# Side-chain replacements in a minibinder against an Oligoflexus response regulator

The starting design is a 69-residue, three-helix minibinder that lays its first two helices against the target, a response regulator from Oligoflexus.

Target sequence, possibly a single domain: MIQKPCLIIAEDSRTIRDQLLFFLKLPELDVLPAEDGIEALALFDANKDRVRIILTDIHMPKLEGLELARILREDRSFTGPIIVLTQQGDNAMIRKARELGVNGWLIKPFKGEELLQIIKRILSEEKQKKKEVS

Starting binder: PSKEEIDEEASKLFDAFYEAVQKAESEEEKKRVYKLADAVMFYLQTLSSEEELEKIEEIIKIGKKKLAQ

Computed backbone of the complex, before any changes:
């Protein structure tokens, strides 16, 4: 059974979530939006077999993005890519993200085309790995 | 304008961008729509949705106008 891969967006701004959804509309990808880290974890737990990518803002209510990343890595054993969106290039936060195995970060403002190319590259690499393993 | 009204107008604008991409008859038309959407997204990312609603509204209006051209 082939399950459609899914990307979880954790972003508390509705306007930014809608913009990300516009650029990430790919027929081969389910994009599941979350308003905060708690909702993102709930979506992850409900979809863990098909979650391929986590896209999270750092600053969110209830559960911030780096804590979300830590929980996914340490408590949920998620090994897929985590990409962090941040408003400023905070070197300390970037270093912490790297320690958690965060695979990329984009400093706002960024171009939707830039994000789309990153996501397409990740999906292409995962398809190649799955064909070779099976 | 209220935050909720601005969020709704932004959502409608990005729905209109999506429809324009689906209706585009050439790659050049699609690229124009994506370039416009990217510019709108880029500017909106720099604004506080709680403190700069008038500026956000203005960017949305400009985006709508340019899409209609």
């Amino acid at each position: 059974m082939i399950q459609k891969p899914c990307l979880i967006i954790a972003e508390d701004s509705r306007t930014i979530r809608d913009q990300l959804l516009f650029f990430l509309k790919l027929p081969e990808l389910d994009v599941l939006p979350a308003e905060d880290g708690i909702e993102a974890l709930a979506l992850f737990d409900a979809n863990k077999d098909r979650v391929r990518i986590i896209l999270t803002d750092i600053h969110m209510p209830k559960l911030e993005g780096l804590e979300l990343a830590r929980i996914l890595r340490e408590d949920r054993s998620f090994t897929g890519p985590i990409i962090v969106l941040t408003q400023q290039g905070d070197n300390a936060m970037i270093r912490k993200a790297r320690e958690l195995g965060v695979n990329g970060w984009l400093i706002k403002p960024f171009k939707g085309e830039e994000l789309l190319q990153i996501i397409k590259r990740i999906l292409s690499e995962e398809k190649q790995k799955k064909k070779e393993v099976s | 304008p209220s935050k909720e009204e601005i969020d709704e107008e932004a959502s409608k604008l990005f729905d209109a961008f999506y429809e324009a991409v689906q209706k585009a008859e050439s790659e050049e038309e699609k690229k124009r729509v994506y370039k416009l959407a990217d510019a709108v997204m880029f500017y909106l990312q720099t604004l506080s949705s709680e403190e700069e609603l008038e500026k956000i509204e203005e960017i949305i209006k400009i985006g709508k106008k340019k899409l209609a051209q």

On the binder's first helix, Asp7 hydrogen-bonds to target Thr15, and Glu8 forms a salt bridge with target Arg14. Binder residues Phe14, Phe17, Tyr18, Val21, Tyr34 and Ala37 gather around target Phe22. The second helix also covers target Phe23 and the stretch from Pro109 to Glu113, whose backbone makes hydrogen bonds with binder Asp38 and Gln45.

All structures and binding effects described here are computed, with none measured in a laboratory. Each variant is built on, and compared with, the best design so far, called the baseline.

## Isoleucine in place of Ser48

With isoleucine in place of Ser48, the modelled complex seems far more loosely bound. The serine sits in a binder loop without lasting contact with the target, yet the variant cannot be placed reliably. The contacts do not explain this; perhaps the loop accommodates a branched, nonpolar residue poorly.

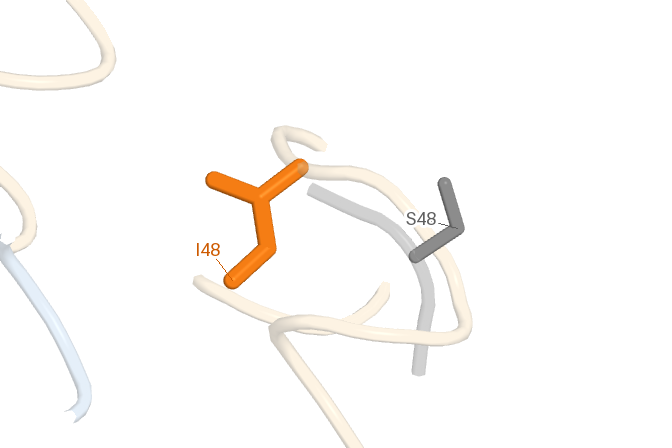
Isoleucine (orange) in place of Ser48 (gray), overlaid on the earlier pose, with no target residue (blue in other close-ups) near enough to draw. The close-ups each come from a single predicted structure, whose polar contacts are dashed; the text goes by what most predictions agree on, which may be fewer bonds.

## Phenylalanine in place of Gln45

With phenylalanine installed at position 45, the design is expected to prove a far inferior binder. Gln45, on the second helix, rests against target Pro109 and Phe110 and hydrogen-bonds to the Phe110 backbone. A phenyl ring cannot make that bond, which may be why no dependable binding mode emerges.

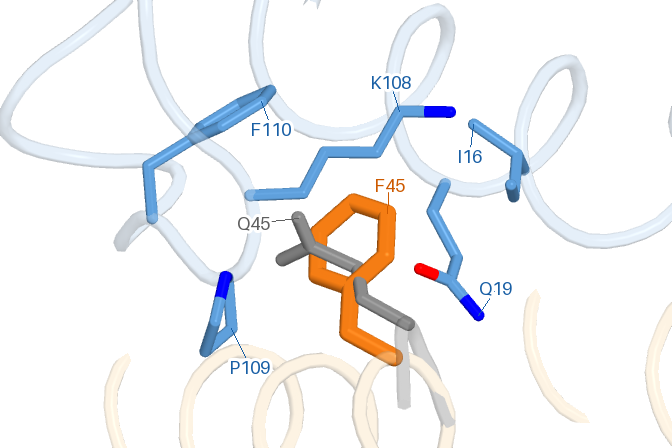
Phenylalanine in place of Gln45, with target Gln19, Pro109 and Phe110.

## Glutamate in place of Leu44

The Glu44 variant's predicted affinity for the target increases. From the second helix, leucine only grazes target Thr15 and Gln19, whereas glutamate hydrogen-bonds to Gln19. A carboxylate plausibly makes better use of these polar neighbors here. Glu44 joins the baseline.

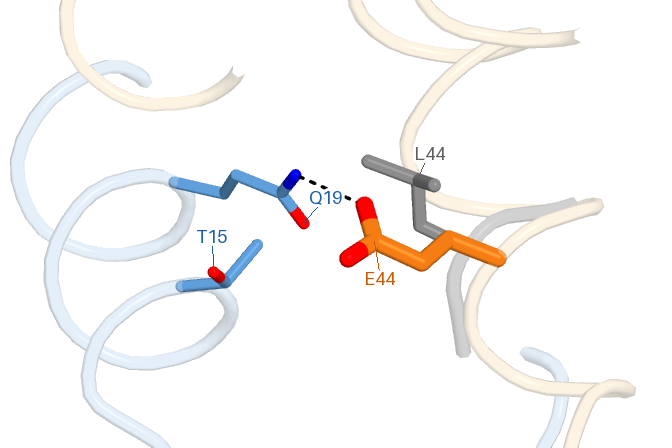
Glutamate in place of Leu44, with target Thr15 and Gln19.

## Tyrosine in place of Phe14

Tyrosine in place of Phe14 is predicted to be favorable for binding. Either ring reaches from the first helix to target Gln19 and Phe22, and binder Ala10 now meets target Thr15. The hydroxyl shows no new hydrogen bond, so the gain may reflect a small change in seating. Tyr14 is carried forward.

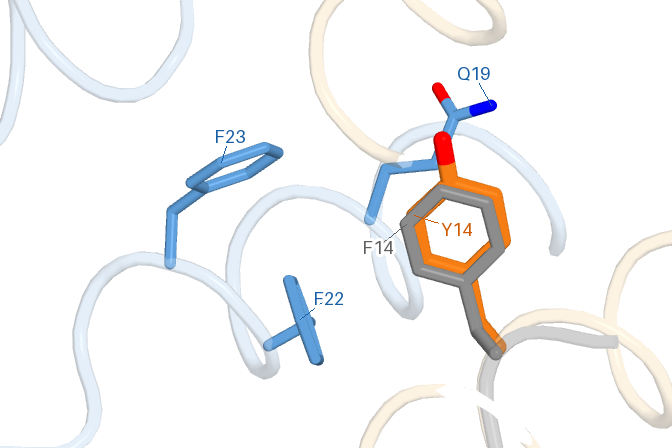
Tyrosine in place of Phe14, with target Gln19, Phe22 and Phe23.

## Methionine in place of Phe42

Predicted affinity for the Met42 variant goes down sharply. Both side chains lie against target Pro109, Phe110 and Lys111, but contacts shift elsewhere: binder Tyr18 leaves target Phe22, and binder Asp38 loses its bond to the target's Glu113 backbone. A flexible chain may brace the second helix less well than a ring.

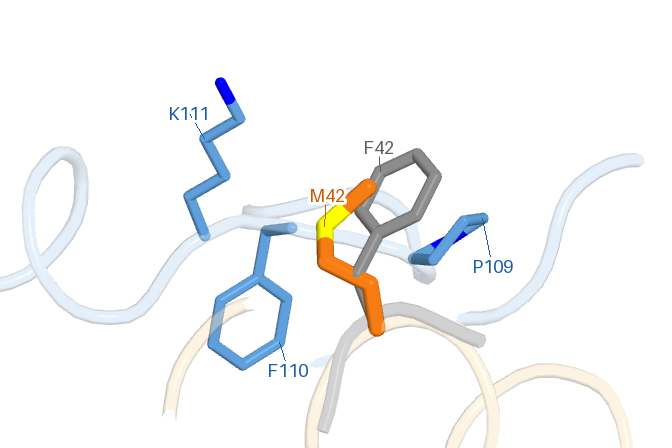
Methionine in place of Phe42, with target Pro109, Phe110 and Lys111.

## Lysine, threonine, glutamine and methionine in place of Glu8, Ser11, Tyr34 and Phe42

With these four replacements, the computed complex seems much more loosely bound and has no settled arrangement. In the baseline, Glu8 pairs with target Arg14, Ser11 bonds to target Arg14 and Asp18, and Tyr34 touches target Phe22 and Phe23. Lysine could repel the arginine, but Met42 already fares badly alone, so the blame cannot be apportioned.

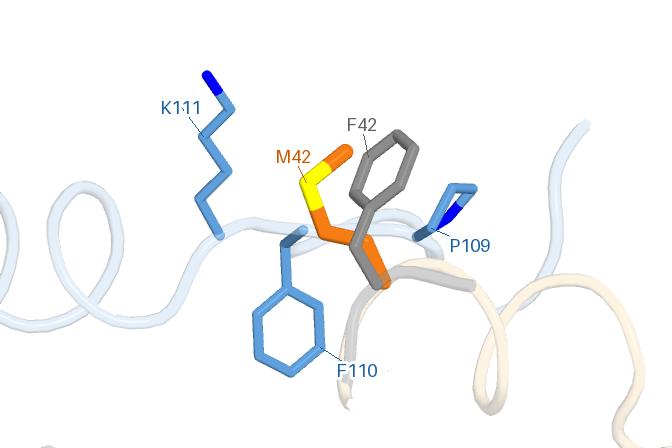
Methionine in place of Phe42, with target Pro109, Phe110 and Lys111.

## Glutamate in place of Asp38

With glutamate installed at position 38, the design is predicted to be a much poorer binder. The longer acid still meets target Phe23 and Lys111 and bonds to the Gly112 backbone, but misses Glu113. Binder Val21 and Ala37 also lose contact with target Phe22 and Phe23, respectively, suggesting that the extra length disturbs this baseline's fit.

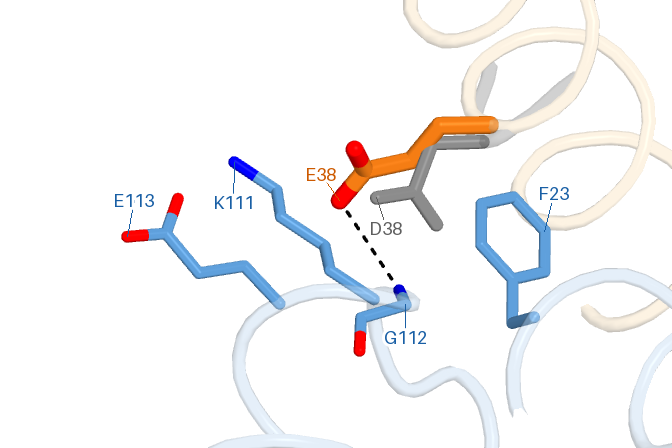
Glutamate in place of Asp38, with target Phe23, Lys111, Gly112 and Glu113.

## Glutamate in place of Ser49

The Glu49 variant's computed affinity decreases. Neither residue at this loop position holds on to the target, and binder Asp7 actually gains a contact with target Arg14. The contacts leave the decline unexplained.

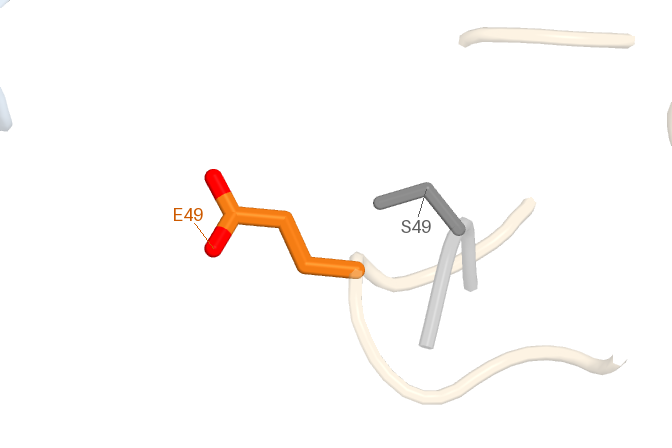
Glutamate in place of Ser49, with no target residue near enough to draw.

## Valines in place of Asp38 and Met41, tryptophan in place of Phe42, tyrosine in place of Gln45

Together, these replacements are predicted to be highly unfavorable for binding, and the binder finds no convincing position. All four original residues face the target's Pro109 to Glu113 stretch. Removing the side chains that bond to its backbone while adding larger rings probably spoils the fit, though no single effect is isolated.

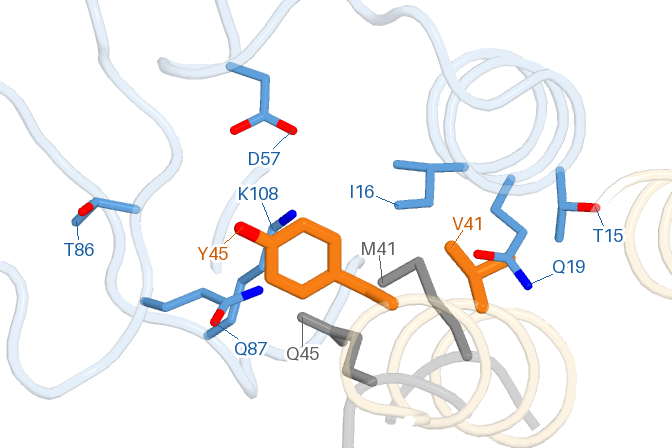
Tyrosine in place of Gln45 and valine in place of Met41, overlaid on the earlier pose, with target residues including Ile16, Gln19 and Lys108.

## Serine in place of Glu44

Predicted affinity for the Ser44 variant falls steeply, and its placement becomes uncertain. Serine may be too short to keep glutamate's bond to target Gln19. However, the starting leucine manages without that bond, so serine's weaker preference for helices may also matter.

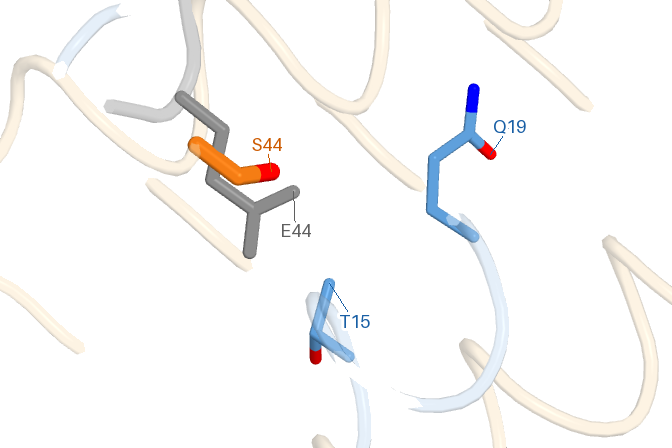
Serine in place of Glu44, with target Thr15 and Gln19.

## Glutamine in place of Phe17

With glutamine in place of Phe17, the modelled complex seems far looser and lacks a trustworthy geometry. Phe17 belongs to the cluster around target Phe22, and a polar amide is probably a poor substitute for its broad nonpolar face.

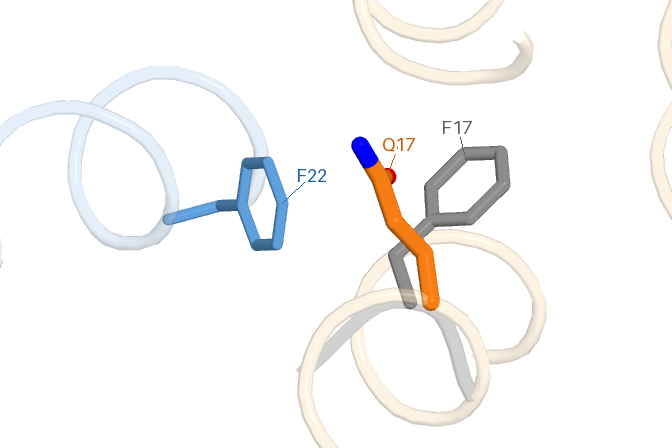
Glutamine in place of Phe17, overlaid on the earlier pose, with target Phe22.

## Serine in place of Met41

With serine installed at position 41, the design is expected to prove a roughly equivalent binder. Methionine touches target Gln19, Phe23, Phe110 and Lys111, while serine reaches only Gln19. A new hydrogen bond from binder Tyr14 to target Gln19 may compensate. Binder Asp38 also loses its bond to target Glu113, so that loss need not be costly. The baseline keeps Met41.

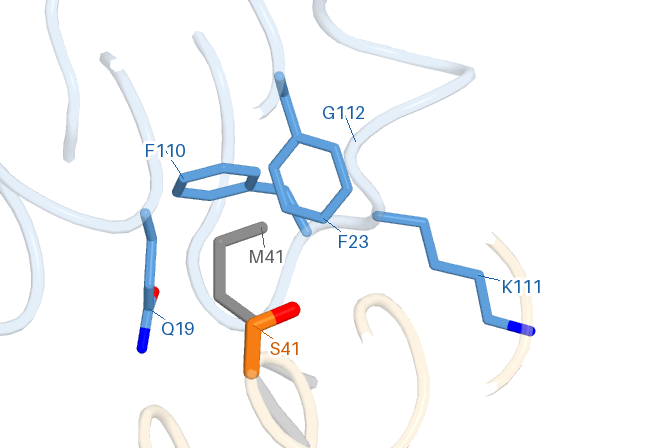
Serine in place of Met41, with target Gln19, Phe23, Phe110 and Lys111.

## Leucine in place of Phe17

The Leu17 variant's predicted affinity decreases greatly. Leucine still touches target Phe22, but binder Asp38 loses its backbone bond to target Glu113 and lies near that residue's like charge. Since glutamine also fares badly, position 17 appears to need the ring's size or shape as well as its nonpolar character.

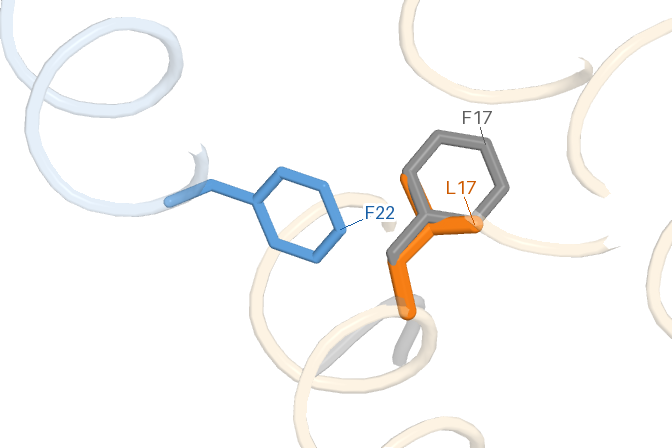
Leucine in place of Phe17, with target Phe22.

## Glutamates in place of Lys31 and Lys64, serine in place of Met41, phenylalanine in place of Gln45

This combination is computed to be strongly unfavorable for binding, with no reliable docked structure. The lysines, on the second and third helices, have no persistent target contact. Phe45 is the likeliest cause, since it is damaging alone and Ser41 is not, but the charge reversals are untested separately.

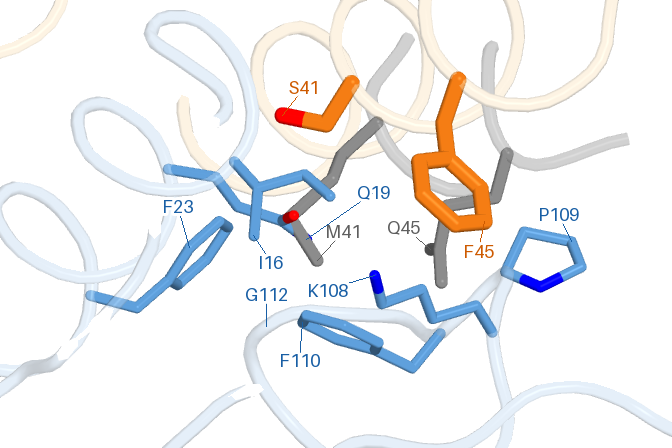
Phenylalanine in place of Gln45 and serine in place of Met41, with target Gln19, Phe23, Pro109 and Phe110.

## Alanine in place of Asp38

Predicted affinity for the Ala38 variant drops heavily, leaving no clear binding mode. Aspartate bonds to the backbone of target Gly112 and Glu113 at the start of a helix, where free amide groups typically welcome a carboxylate. Alanine's methyl group cannot accept such bonds, a likely reason for the loss.

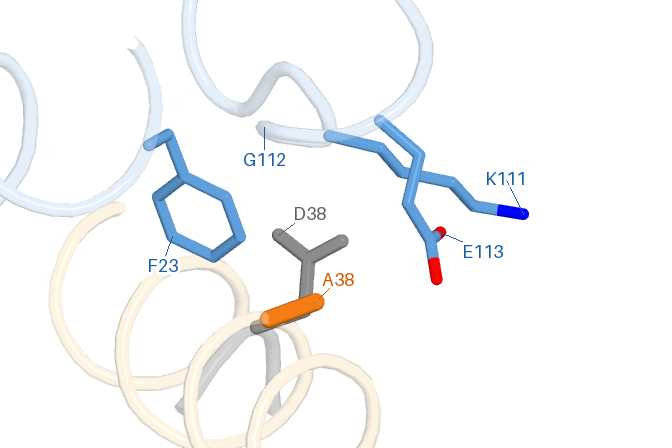
Alanine in place of Asp38, with target Phe23, Lys111, Gly112 and Glu113.

## Glutamine in place of Ser11

With glutamine in place of Ser11, the predicted complex seems much more weakly bound. From the first helix, serine hydrogen-bonds to both target Arg14 and Asp18. Glutamine bonds to and lies along Arg14 but gives up Asp18, so a short side chain may fit this polar spot better.

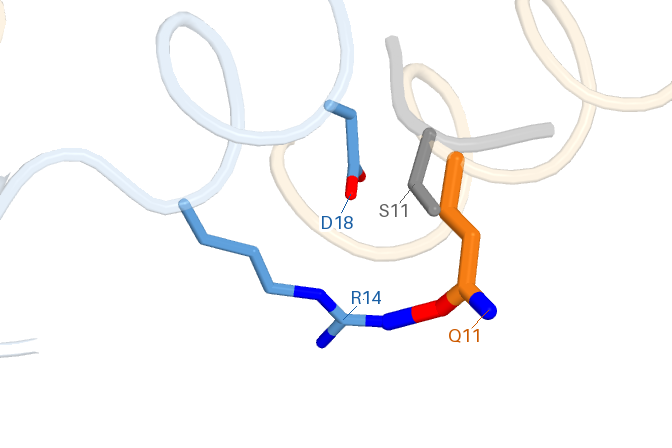
Glutamine in place of Ser11, with target Arg14 and Asp18.

## Glutamates in place of Asp38 and Ser49, serine in place of Met41, isoleucine in place of Thr46

With all four installed, the design is expected to prove a superior binder. Glu38 now bonds to the backbone of both target Gly112 and Glu113. Ser41 touches target Gln19 and Phe23, with a backbone hydrogen bond to Gln19. Ile46 gives up threonine's contact with target Pro109, and Glu49 merely brushes target Gln87.

Singly, Glu38 and Glu49 are setbacks, Ser41 is neutral and Ile46 is untested. The smaller residue at 41 may let the helix settle to suit the longer acid at 38, but no one replacement can take the credit. All four enter the baseline.

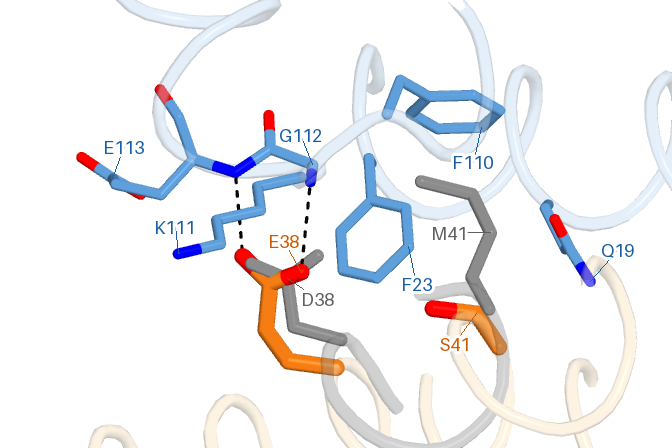
Glutamate in place of Asp38 and serine in place of Met41, with target Gln19, Phe23, Gly112 and Glu113.

## Leucine in place of Glu44

The Leu44 variant's modelled affinity increases. Glutamate's contact with target Thr15 and bond to Gln19 give way to a glancing touch on Gln19, while binder Tyr14 gains contact with target Asp18. The earlier preference is reversed, presumably because neighboring replacements have changed the setting. Leucine returns to the baseline.

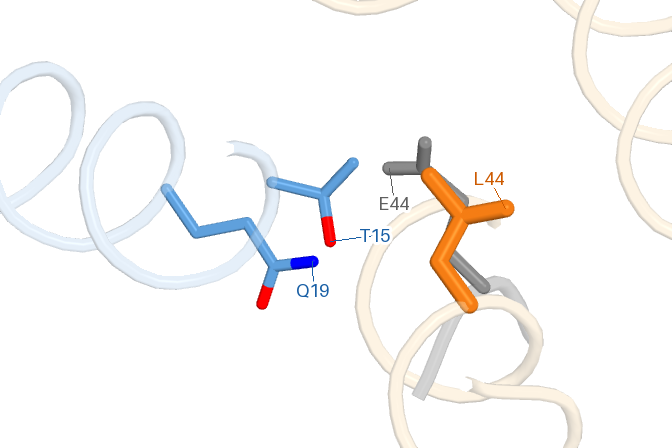
Leucine in place of Glu44, with target Thr15 and Gln19.

## Glycine in place of Leu44

Glycine in place of Leu44 is predicted to be unfavorable for binding. It gives up only a faint contact with target Gln19, so the cost may come from glycine's tendency to destabilize helices. The baseline keeps leucine.

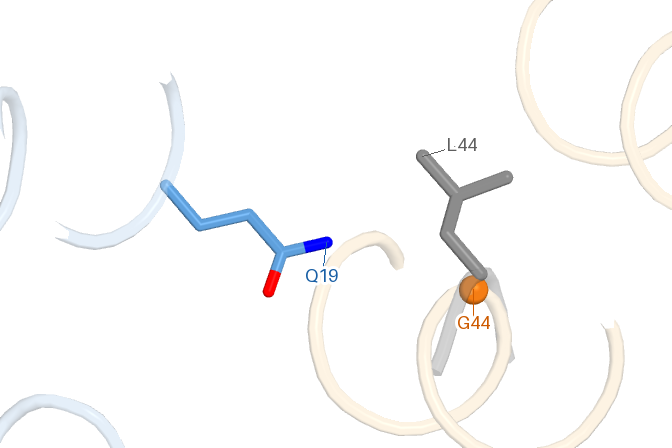
Glycine in place of Leu44, with target Gln19.

## The final design and what the target wants

The best design overall carries Tyr14, Glu38, Ser41, Ile46 and Glu49. It is predicted to bind far better than the start, with a confidently modelled interface.

Final binder: PSKEEIDEEASKLYDAFYEAVQKAESEEEKKRVYKLAEAVSFYLQILSEEEELEKIEEIIKIGKKKLAQ

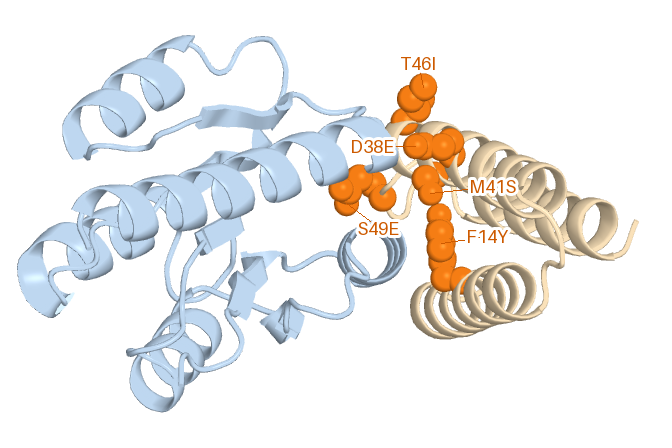
The final complex, with the target pale blue, the binder pale orange and side chains that differ from the start as orange spheres.

The predictions favor a binder that surrounds target Phe22 and adjoining Phe23 with aromatic and small nonpolar side chains, from positions 14, 17, 18, 21, 34 and 37. Tyrosine is preferred at 14, and phenylalanine over leucine or glutamine at 17. Beside target Arg14, the favored designs keep an acid at 8 and a small serine at 11.

Along the target's Pro109 to Glu113 stretch, the predictions favor binder Phe42 for packing, with Gln45 and a carboxylate at 38 for bonds to the backbone. Aspartate serves at 38 with either methionine or serine at 41, whereas glutamate succeeds only alongside Ser41, Ile46 and Glu49. Position 44 suits a good helix former, leucine or glutamate depending on its neighbors.

The predictions argue against alanine at 38, methionine at 42, serine or glycine at 44, phenylalanine at 45 and isoleucine in the loop at 48. They also favor judging the second helix as a whole, since a replacement that costs in one setting can belong to a better design in another.